# Side-chain replacements in a minibinder against a Chitinophaga HPt domain

Target, an HPt domain-containing protein from Chitinophaga: MNQDPVFEFSEYFDNTFLLELYQNDIDYALDIFEITLSHYPTVLAELQVSVLENNWEEAILFAHRLKSGIRGLGFTQQANKLGHLHKLITIENAKDTPVINKLCHEIQFSLLSAIPIVRNEMNRMRLYLGMH

Starting binder, 85 residues: MSLEFLLDLLDRFLLRILPAFSDGSRSFKEVISDIFDFLDDIEDEFEEESDDDDDDSDDSLFAKVYRIIFKFLIALYREYRRRRR

In silico complex, binder last:
């Protein structure tokens, strides 16, 4: 009765960061998840193509563009990997192409696998909002 | 990085993006990309200034910047949905 139900993001997400970011405004969180899911799969595909073609100028652009959106979903480890990828391309002048390609593949697999996880989390948020 | 510096960067960014979205010279998808690029640039500035010594300033300010920019993104998203019908 006098207990506020608090939405808890599932184990796949950085719940501490997301709670600080969204402050239990789940309407707000849901809108951001919708926007981000409409966007990041396309950018991820563009990043993959850029790396396969050794187009490092585009790869830097797409890795940057992807990183903040992924962090806003609470995928902190994957955002950190995108930052590492960006540093491998810029600071190290992309000299270790096999390492870059391996890291990009790992990020690609992880973030593509995450799409149903994000979609399920959005459904959890919709159910939470429907009860209130 | 000072809050005033961040607000000045945000003001100049919004002055560039809002007219382009309003007059149709940039699509909503392009504006999303521009917003995430700007947010990453801000994040990189925090990383360059980041120290192990600051207890809570970077994380808290970082979340505040994300919150401000995401509120702007939501406003654009709601306008985009309205225009589709």
């Amino acid at each position: 009765m006098n207990q506020d139900p608090v939405f808890e993001f599932s184990e796949y997400f950085d719940n501490t960061f997301l709670l600080e970011l969204y402050q239990n405004d789940i309407d707000y969180a849901l809108d951001i998840f919708e926007i981000t899911l409409s966007h990041y799969p396309t950018v991820l595909a563009e990043l993959q193509v850029s790396v396969l073609e050794n187009n490092w100028e585009e790869a830097i652009l797409f890795a940057h563009r992807l990183k903040s959106g992924i962090r806003g979903l609470g995928f902190t480890q994957q955002a950190n990997k995108l930052g590492h990828l960006h540093k491998l391309i810029t600071i190290e002048n992309a000299k270790d192409t096999p390492v870059i390609n391996k890291l990009c593949h790992e990020i690609q697999f992880s973030l593509l696998s995450a799409i149903p996880i994000v979609r399920n989390e959005m459904n959890r948020m919709r159910l939470y909002l429907g009860m209130h | 990085m000072s809050l005033e510096f961040l607000l000045d960067l945000l003001d100049r960014f919004l002055l560039r993006i809002l007219p382009a979205f309003s007059d149709g010279s940039r699509s909503f998808k392009e504006v999303i990309s521009d917003i995430f690029d700007f947010l990453d640039d801000i994040e990189d500035e925090f990383e360059e200034e980041s120290d192990d010594d600051d207890d809570d300033s970077d994380d808290s300010l970082f979340a505040k910047v994300y919150r401000i920019i995401f509120k702007f993104l939501i406003a654009l998203y709601r306008e985009y949905r309205r225009r589709r019908r």

The target site is mostly helical. It includes a hydrophobic group (Phe17, Leu21, Tyr28, Ile32, Ile35), acidic residues (Asp25, Asp31, Glu34), His39, and a basic stretch from His64 to Gly72. All structures are computed, as is every verdict on whether binding rises, falls or stays level; nothing is measured.

Each mutant is built from and compared with the incumbent, the best design so far. Initially this is the starting binder, which has no reliably modelled position on the target. Replacements always refer to the binder.

## Arginine in place of Glu43

Arginine in place of Glu43 is a predicted regression from the incumbent. It reverses a charge on helix 2, but neither design docks reliably, so no contact can be blamed.

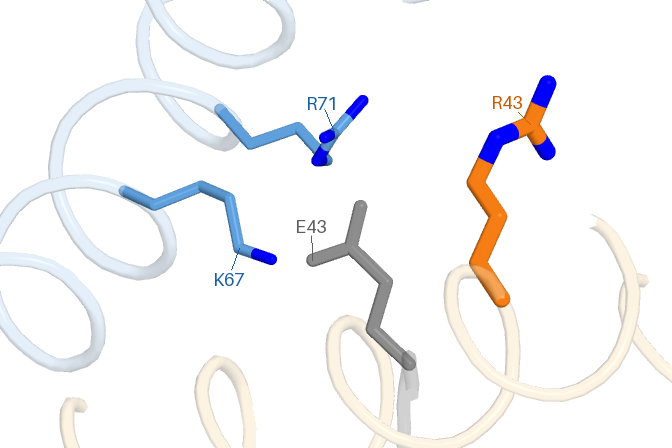
Arginine in place of Glu43 near target Lys67 and Arg71, with the old side chain gray, the new one orange and target residues blue. Dashes in these pictures mark polar contacts in a single prediction; a bond that most other predictions lack is treated as absent in the text.

## Valine in place of Phe70

With valine in place of Phe70, the binder's modelled hold loosens. Helix 3 trades an aromatic ring for a small branched group, and the binding position remains uncertain.

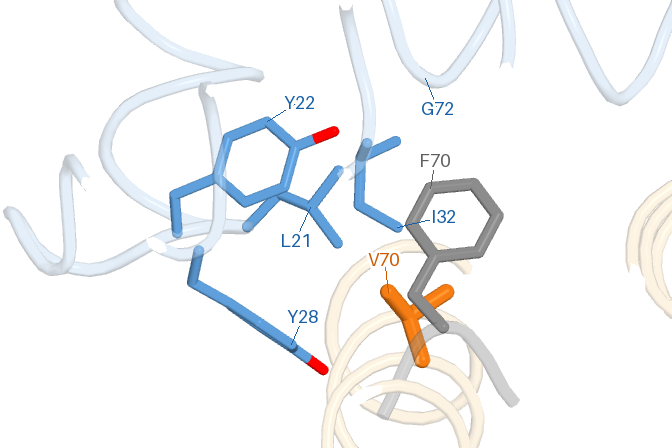
Valine in place of Phe70, with target Leu21, Tyr28 and Ile32.

## Glutamate in place of Tyr66

For the mutant with glutamate in place of Tyr66, predicted binding strength shrinks. A charge replaces a ring on helix 3, with no dependable complex to explain the loss.

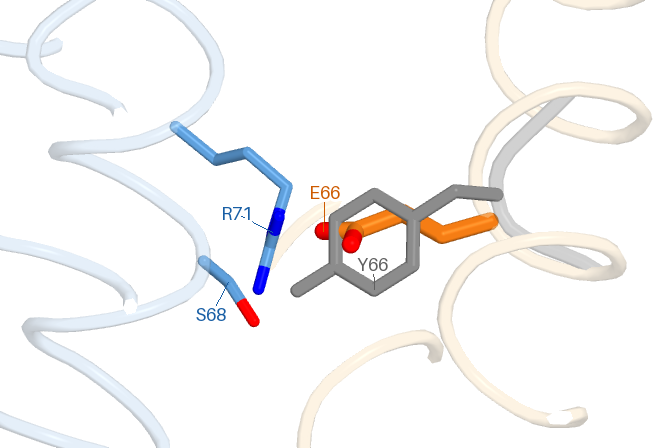
Glutamate in place of Tyr66 near target Ser68 and Arg71, with the old binder overlaid on the new pose.

## Arginine in place of Glu43, glutamine in place of Glu47

When arginine replaces Glu43 and glutamine replaces Glu47, computed binding declines. Helix 2 loses two acidic groups and still has no settled position on the target.

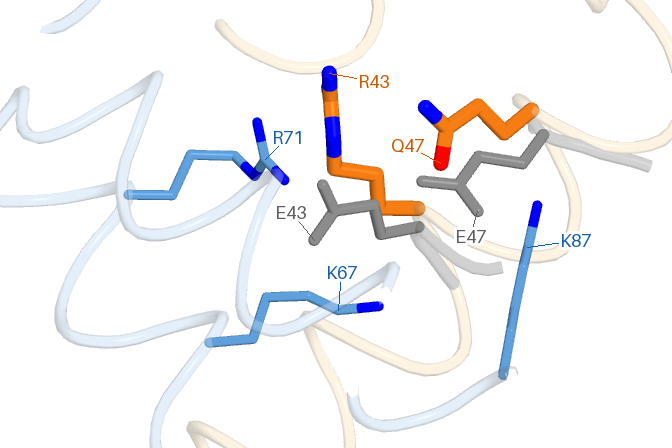
Arginine at 43 and glutamine at 47, with target Lys67, Arg71 and Lys87.

## Valine in place of Phe62, proline in place of Leu73

Valine in place of Phe62, together with proline in place of Leu73, shifts predicted binding unfavorably. Proline may disrupt helix 3, but docking is unresolved and the two effects cannot be separated.

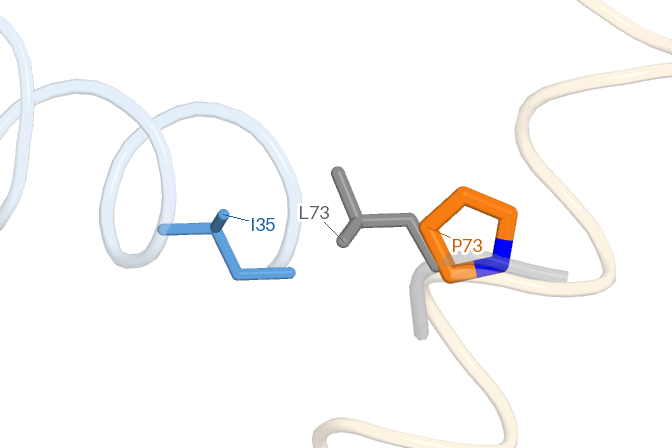
Proline in place of Leu73, with target Ile35.

## Methionine in place of Phe36

Methionine in place of Phe36 is a computed step back from the incumbent. A flexible chain replaces a rigid ring on helix 2, and neither model gives trustworthy contacts.

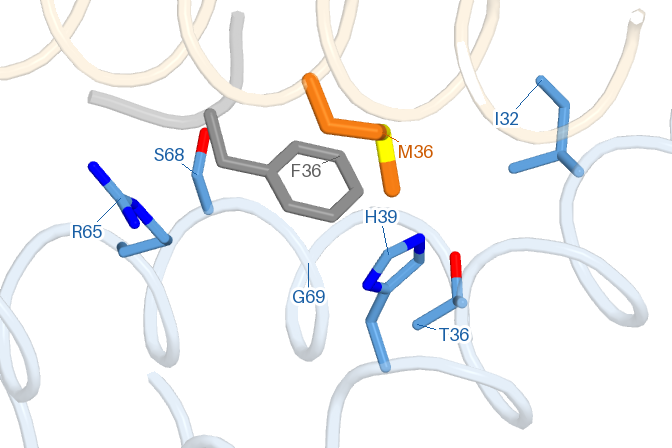
Methionine in place of Phe36, with target Thr36, His39, Arg65 and Ser68.

## Aspartate in place of Glu43, lysine in place of Asp44

With aspartate in place of Glu43 and lysine in place of Asp44, the expected hold weakens. One helix 2 acid is shortened and its neighbor becomes basic. The placement stays uncertain, and the starting binder remains the incumbent.

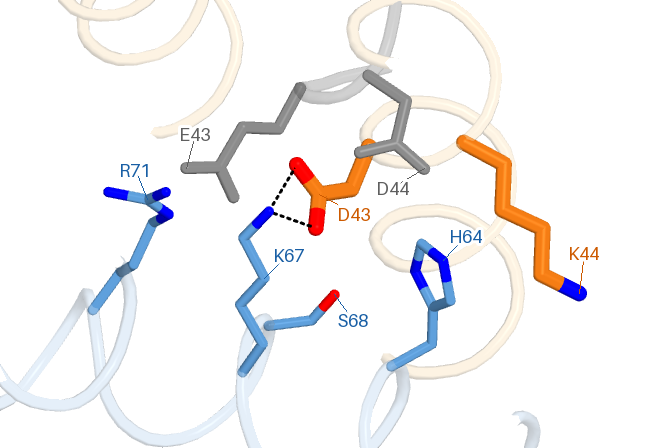
Aspartate at 43 and lysine at 44, with target His64, Lys67 and Arg71.

## Asparagine in place of Ser33

For the mutant with asparagine in place of Ser33, predicted binding strength grows. The binder now adopts a well-defined position, in which Asn33 on helix 2 hydrogen-bonds to target His39 and lies against target Arg65. The larger side chain may reach this surface more readily than serine. The mutant becomes the incumbent.

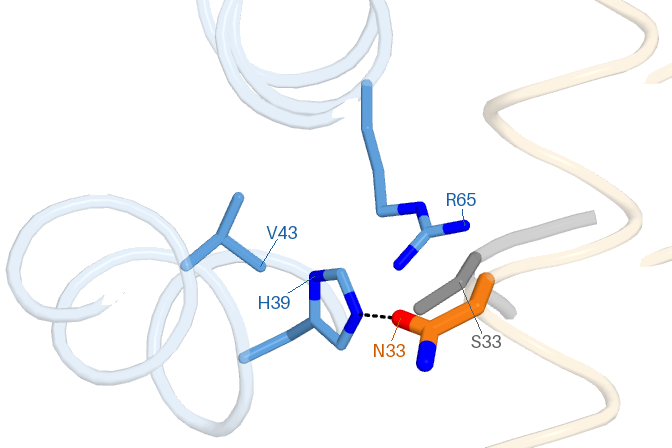
Asparagine in place of Ser33, with target His39, Val43 and Arg65.

## Leucine in place of Phe62

When leucine is introduced in place of Phe62, modelled binding improves. On helix 3, the old ring only grazes target Phe17, and leucine grazes both Phe17 and Arg71. Elsewhere, binder Phe70 gains contact with target Tyr22, and binder Tyr77 with target Asp31. The benefit may be indirect, through how the helix settles. Leu62 is carried forward.

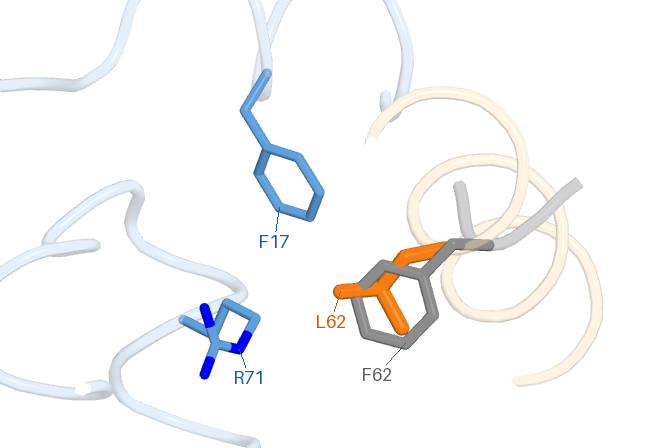
Leucine in place of Phe62, with target Phe17 and Arg71.

## Threonine in place of Asn33

Threonine in place of Asn33 leaves predicted binding about where it was. It keeps the contact with target Arg65 but loses the hydrogen bond to His39, while binder Arg67 gains contact with target Leu21. That hydrogen bond therefore seems dispensable, and covering Arg65 may matter more. Asn33 stays.

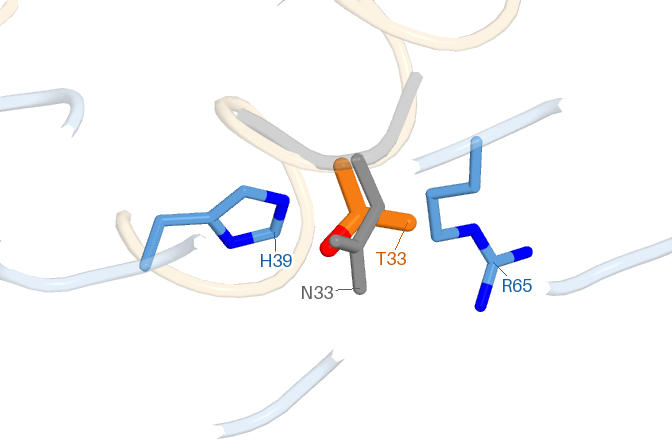
Threonine in place of Asn33, with target His39 and Arg65.

## Aspartate in place of Glu43, tyrosine in place of Leu73

Aspartate in place of Glu43 with tyrosine in place of Leu73 is a large predicted regression. Position 43 keeps its salt bridge to target Arg71, which binder Glu47 also acquires, and position 73 still meets target Ile35. However, binder Ile32 loses target Ile35 and His39, and binder Asn33 loses its bond to His39. The bulkier tyrosine or the shorter acid may displace this end of helix 2, though neither is tested alone.

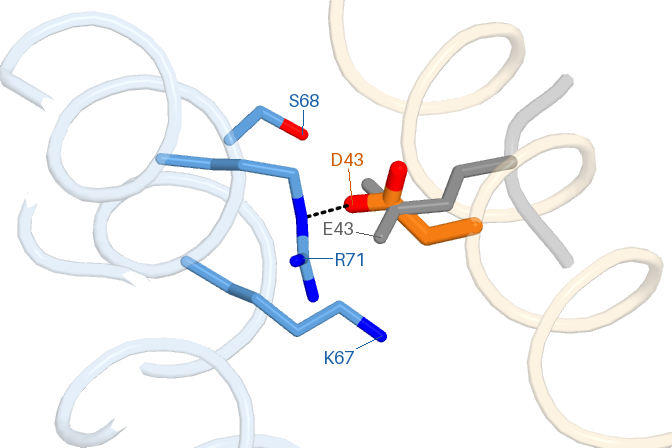
Aspartate in place of Glu43, with target Lys67, Ser68 and Arg71.

## Methionine in place of Phe36, with Asn33 and Leu62 present

With methionine in place of Phe36 in this incumbent, the computed hold loosens. Both residues touch target Ser68 and Gly69 and bond through their backbone to Ser68, but methionine exchanges contact with His39 for Arg65. Binder Phe70 and Tyr77 also lose target Tyr22 and Asp31, respectively. A flat ring probably fills the space beside the target's glycine and histidine better.

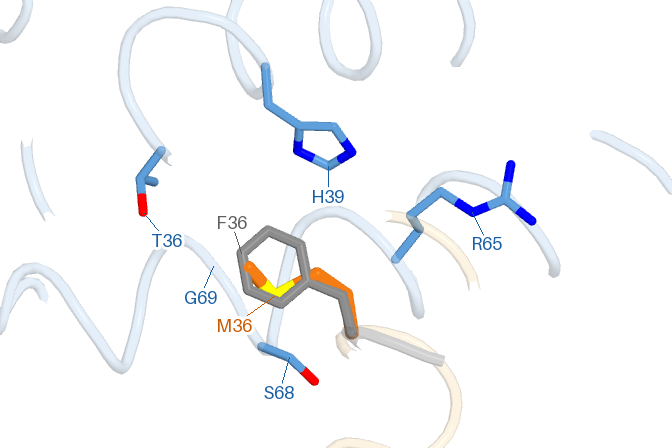
Methionine in place of Phe36, with target His39, Arg65, Ser68 and Gly69.

## Serine in place of Asp40

For the mutant with serine in place of Asp40, predicted binding strength grows greatly. Aspartate rests against target His64, Lys67 and Ser68, hydrogen-bonding to the side chain and backbone of Ser68. Serine keeps those bonds and adds one to the backbone of His64.

Along helix 2, the backbone of Asp41 now bonds to target His64, Glu43 meets target Lys67, and Glu47 forms a salt bridge with target Lys87. Binder Asp44 loses its bond to His64, and the Phe70 and Tyr77 contacts gained with Leu62 disappear. A small neutral hydroxyl plausibly fits against the target helix better than a carboxylate, which is costly to bury even near basic residues. Ser40 is carried forward.

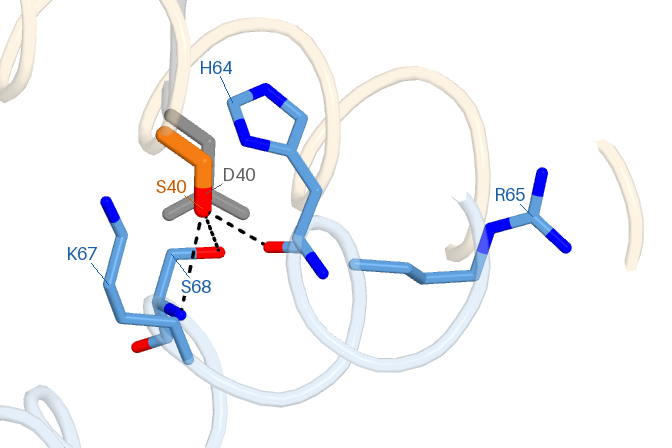
Serine in place of Asp40, with target His64, Lys67 and Ser68.

## Lysine in place of Ser60

When lysine is introduced in place of Ser60, modelled binding holds steady. Either residue on helix 3 only brushes target Glu20, and no salt bridge forms despite the opposite charges. Ser60 is retained.

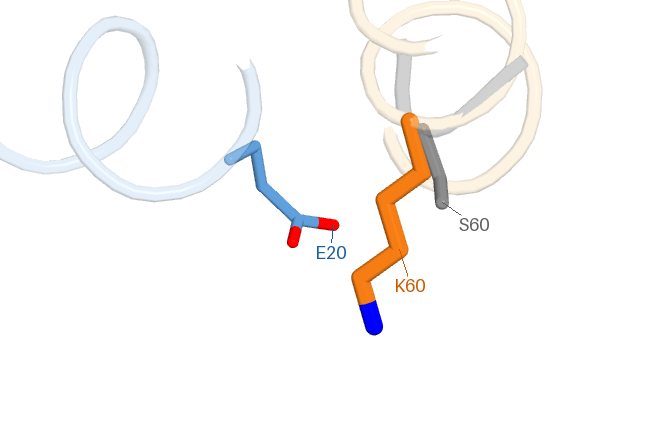
Lysine in place of Ser60, with target Glu20.

## Aspartate in place of Lys29

Aspartate in place of Lys29 leaves expected binding essentially unchanged. Both lie against target His39, suggesting that charge matters little at this helix 2 position. Binder Phe28 gains contact with target Ile35, while binder Asp41 loses its backbone bond to target His64. Lys29 stays.

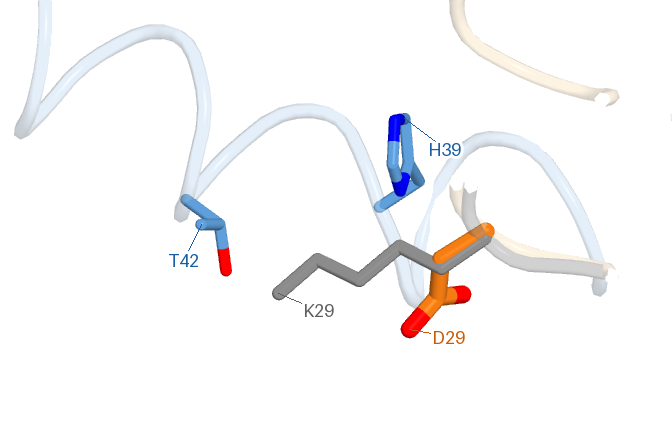
Aspartate in place of Lys29, with target His39 and Thr42.

## Alanine in place of Pro19, valine in place of Ile74

Alanine in place of Pro19 with valine in place of Ile74 is a predicted improvement on the incumbent. Position 19, on helix 1, has no persistent target contact either way. Valine on helix 3 meets the same target residues as isoleucine (Tyr28, Asp31 and Ile32), and binder Tyr77 regains Asp31. Removing proline may steady helix 1, or the smaller valine may let helix 3 sit closer. Neither can be credited alone, and both are kept.

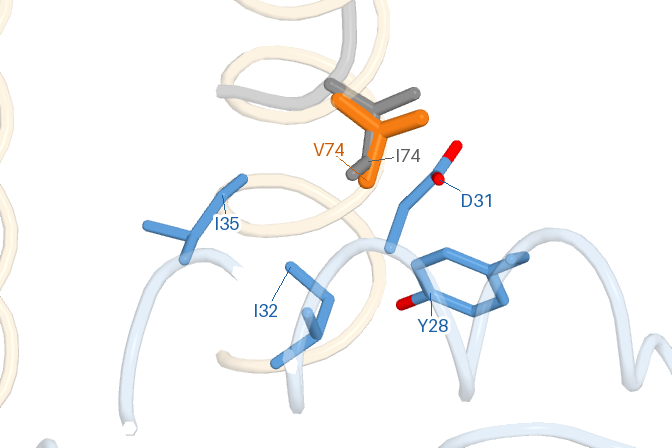
Valine in place of Ile74, with target Tyr28, Asp31, Ile32 and Ile35.

## Phenylalanine in place of Tyr77

With phenylalanine in place of Tyr77, the computed hold is about the same. The helix 3 ring still covers target Asp31 and Ile35, and simple contact replaces the hydrogen bond to Glu34. The hydroxyl appears to add little. Tyr77 remains.

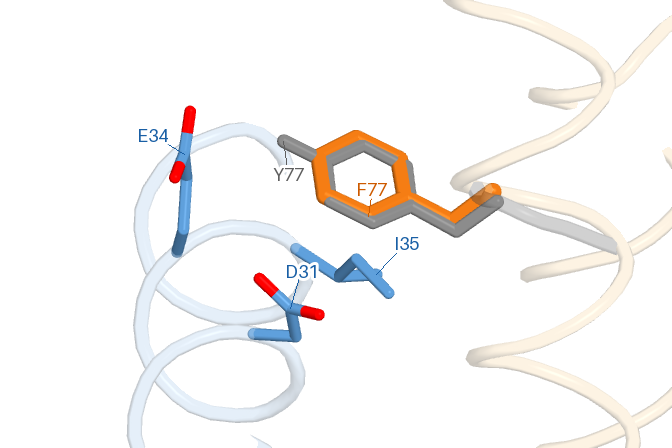
Phenylalanine in place of Tyr77, with target Asp31, Glu34 and Ile35.

## Valine in place of Ile32

For the mutant with valine in place of binder Ile32, predicted binding strength persists. The shorter side chain on helix 2 still reaches target Ile35 and His39, so either branched residue seems sufficient. The incumbent stands.

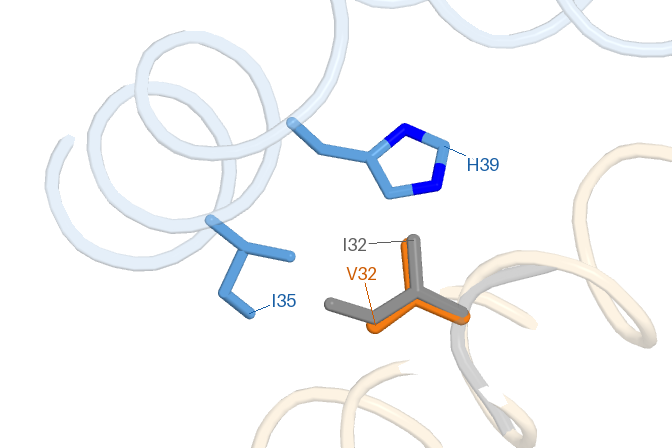
Valine in place of binder Ile32, with target Ile35 and His39.

## Lysine in place of Ser60, with Ala19 and Val74 present

When lysine replaces Ser60 in this incumbent, modelled binding again holds steady. Contact with target Glu20 is marginal before and after, consistent with a peripheral position. Serine stays.

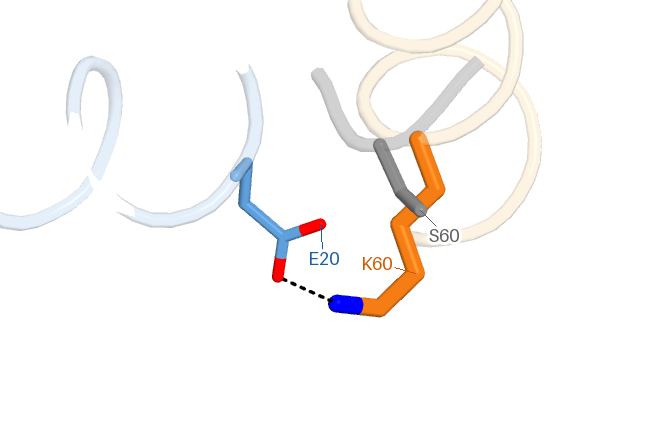
Lysine in place of Ser60, with target Glu20.

## The best design and what the target favors

The best design carries Ala19, Asn33, Ser40, Leu62 and Val74. Its interface is confidently modelled, and its predicted binding is far better than that of the starting binder.

Final sequence: MSLEFLLDLLDRFLLRILAAFSDGSRSFKEVINDIFDFLSDIEDEFEEESDDDDDDSDDSLLAKVYRIIFKFLVALYREYRRRRR

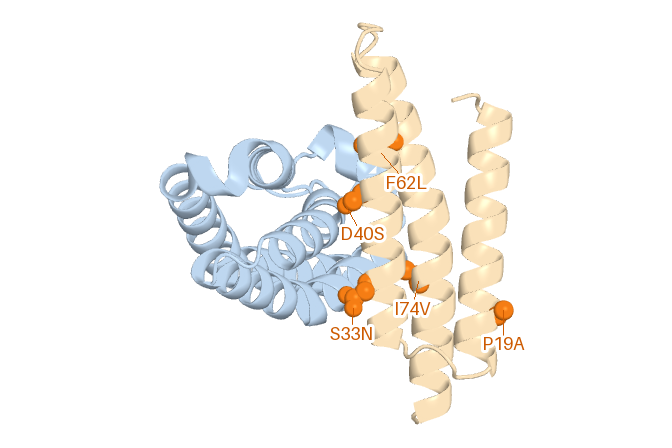
The final complex, with the target pale blue, the binder pale orange and side chains that differ from the start as orange spheres.

The predictions favor an interface built from helices 2 and 3. On helix 2, they favor a small hydroxyl at 40 against target His64 and Ser68, an aromatic ring at 36 beside target His39 and Gly69, asparagine or threonine at 33, and isoleucine or valine at 32. In the final model, binder Asp37, Glu43, Asp44 and Glu47 pair with target Arg65, Arg71, Lys67 and Lys87, respectively.

On helix 3, Tyr66, Phe70, Leu73 and Val74 cover the target's hydrophobic group, with either tyrosine or phenylalanine accepted at 77. Leucine is preferred to phenylalanine at the edge position 62. Binder Lys71, Arg78 and Arg81 pair with target Asp25, Asp31 and Glu34, although their contributions are untested.

The predictions disfavor aspartate at 40, methionine at 36, and the combination of aspartate at 43 with tyrosine at 73. Losing the rings at 66 or 70, or making 43 basic, also looks unfavorable, though that evidence comes from uncertainly docked designs. Charge changes at 29 and 60 offer no predicted gain.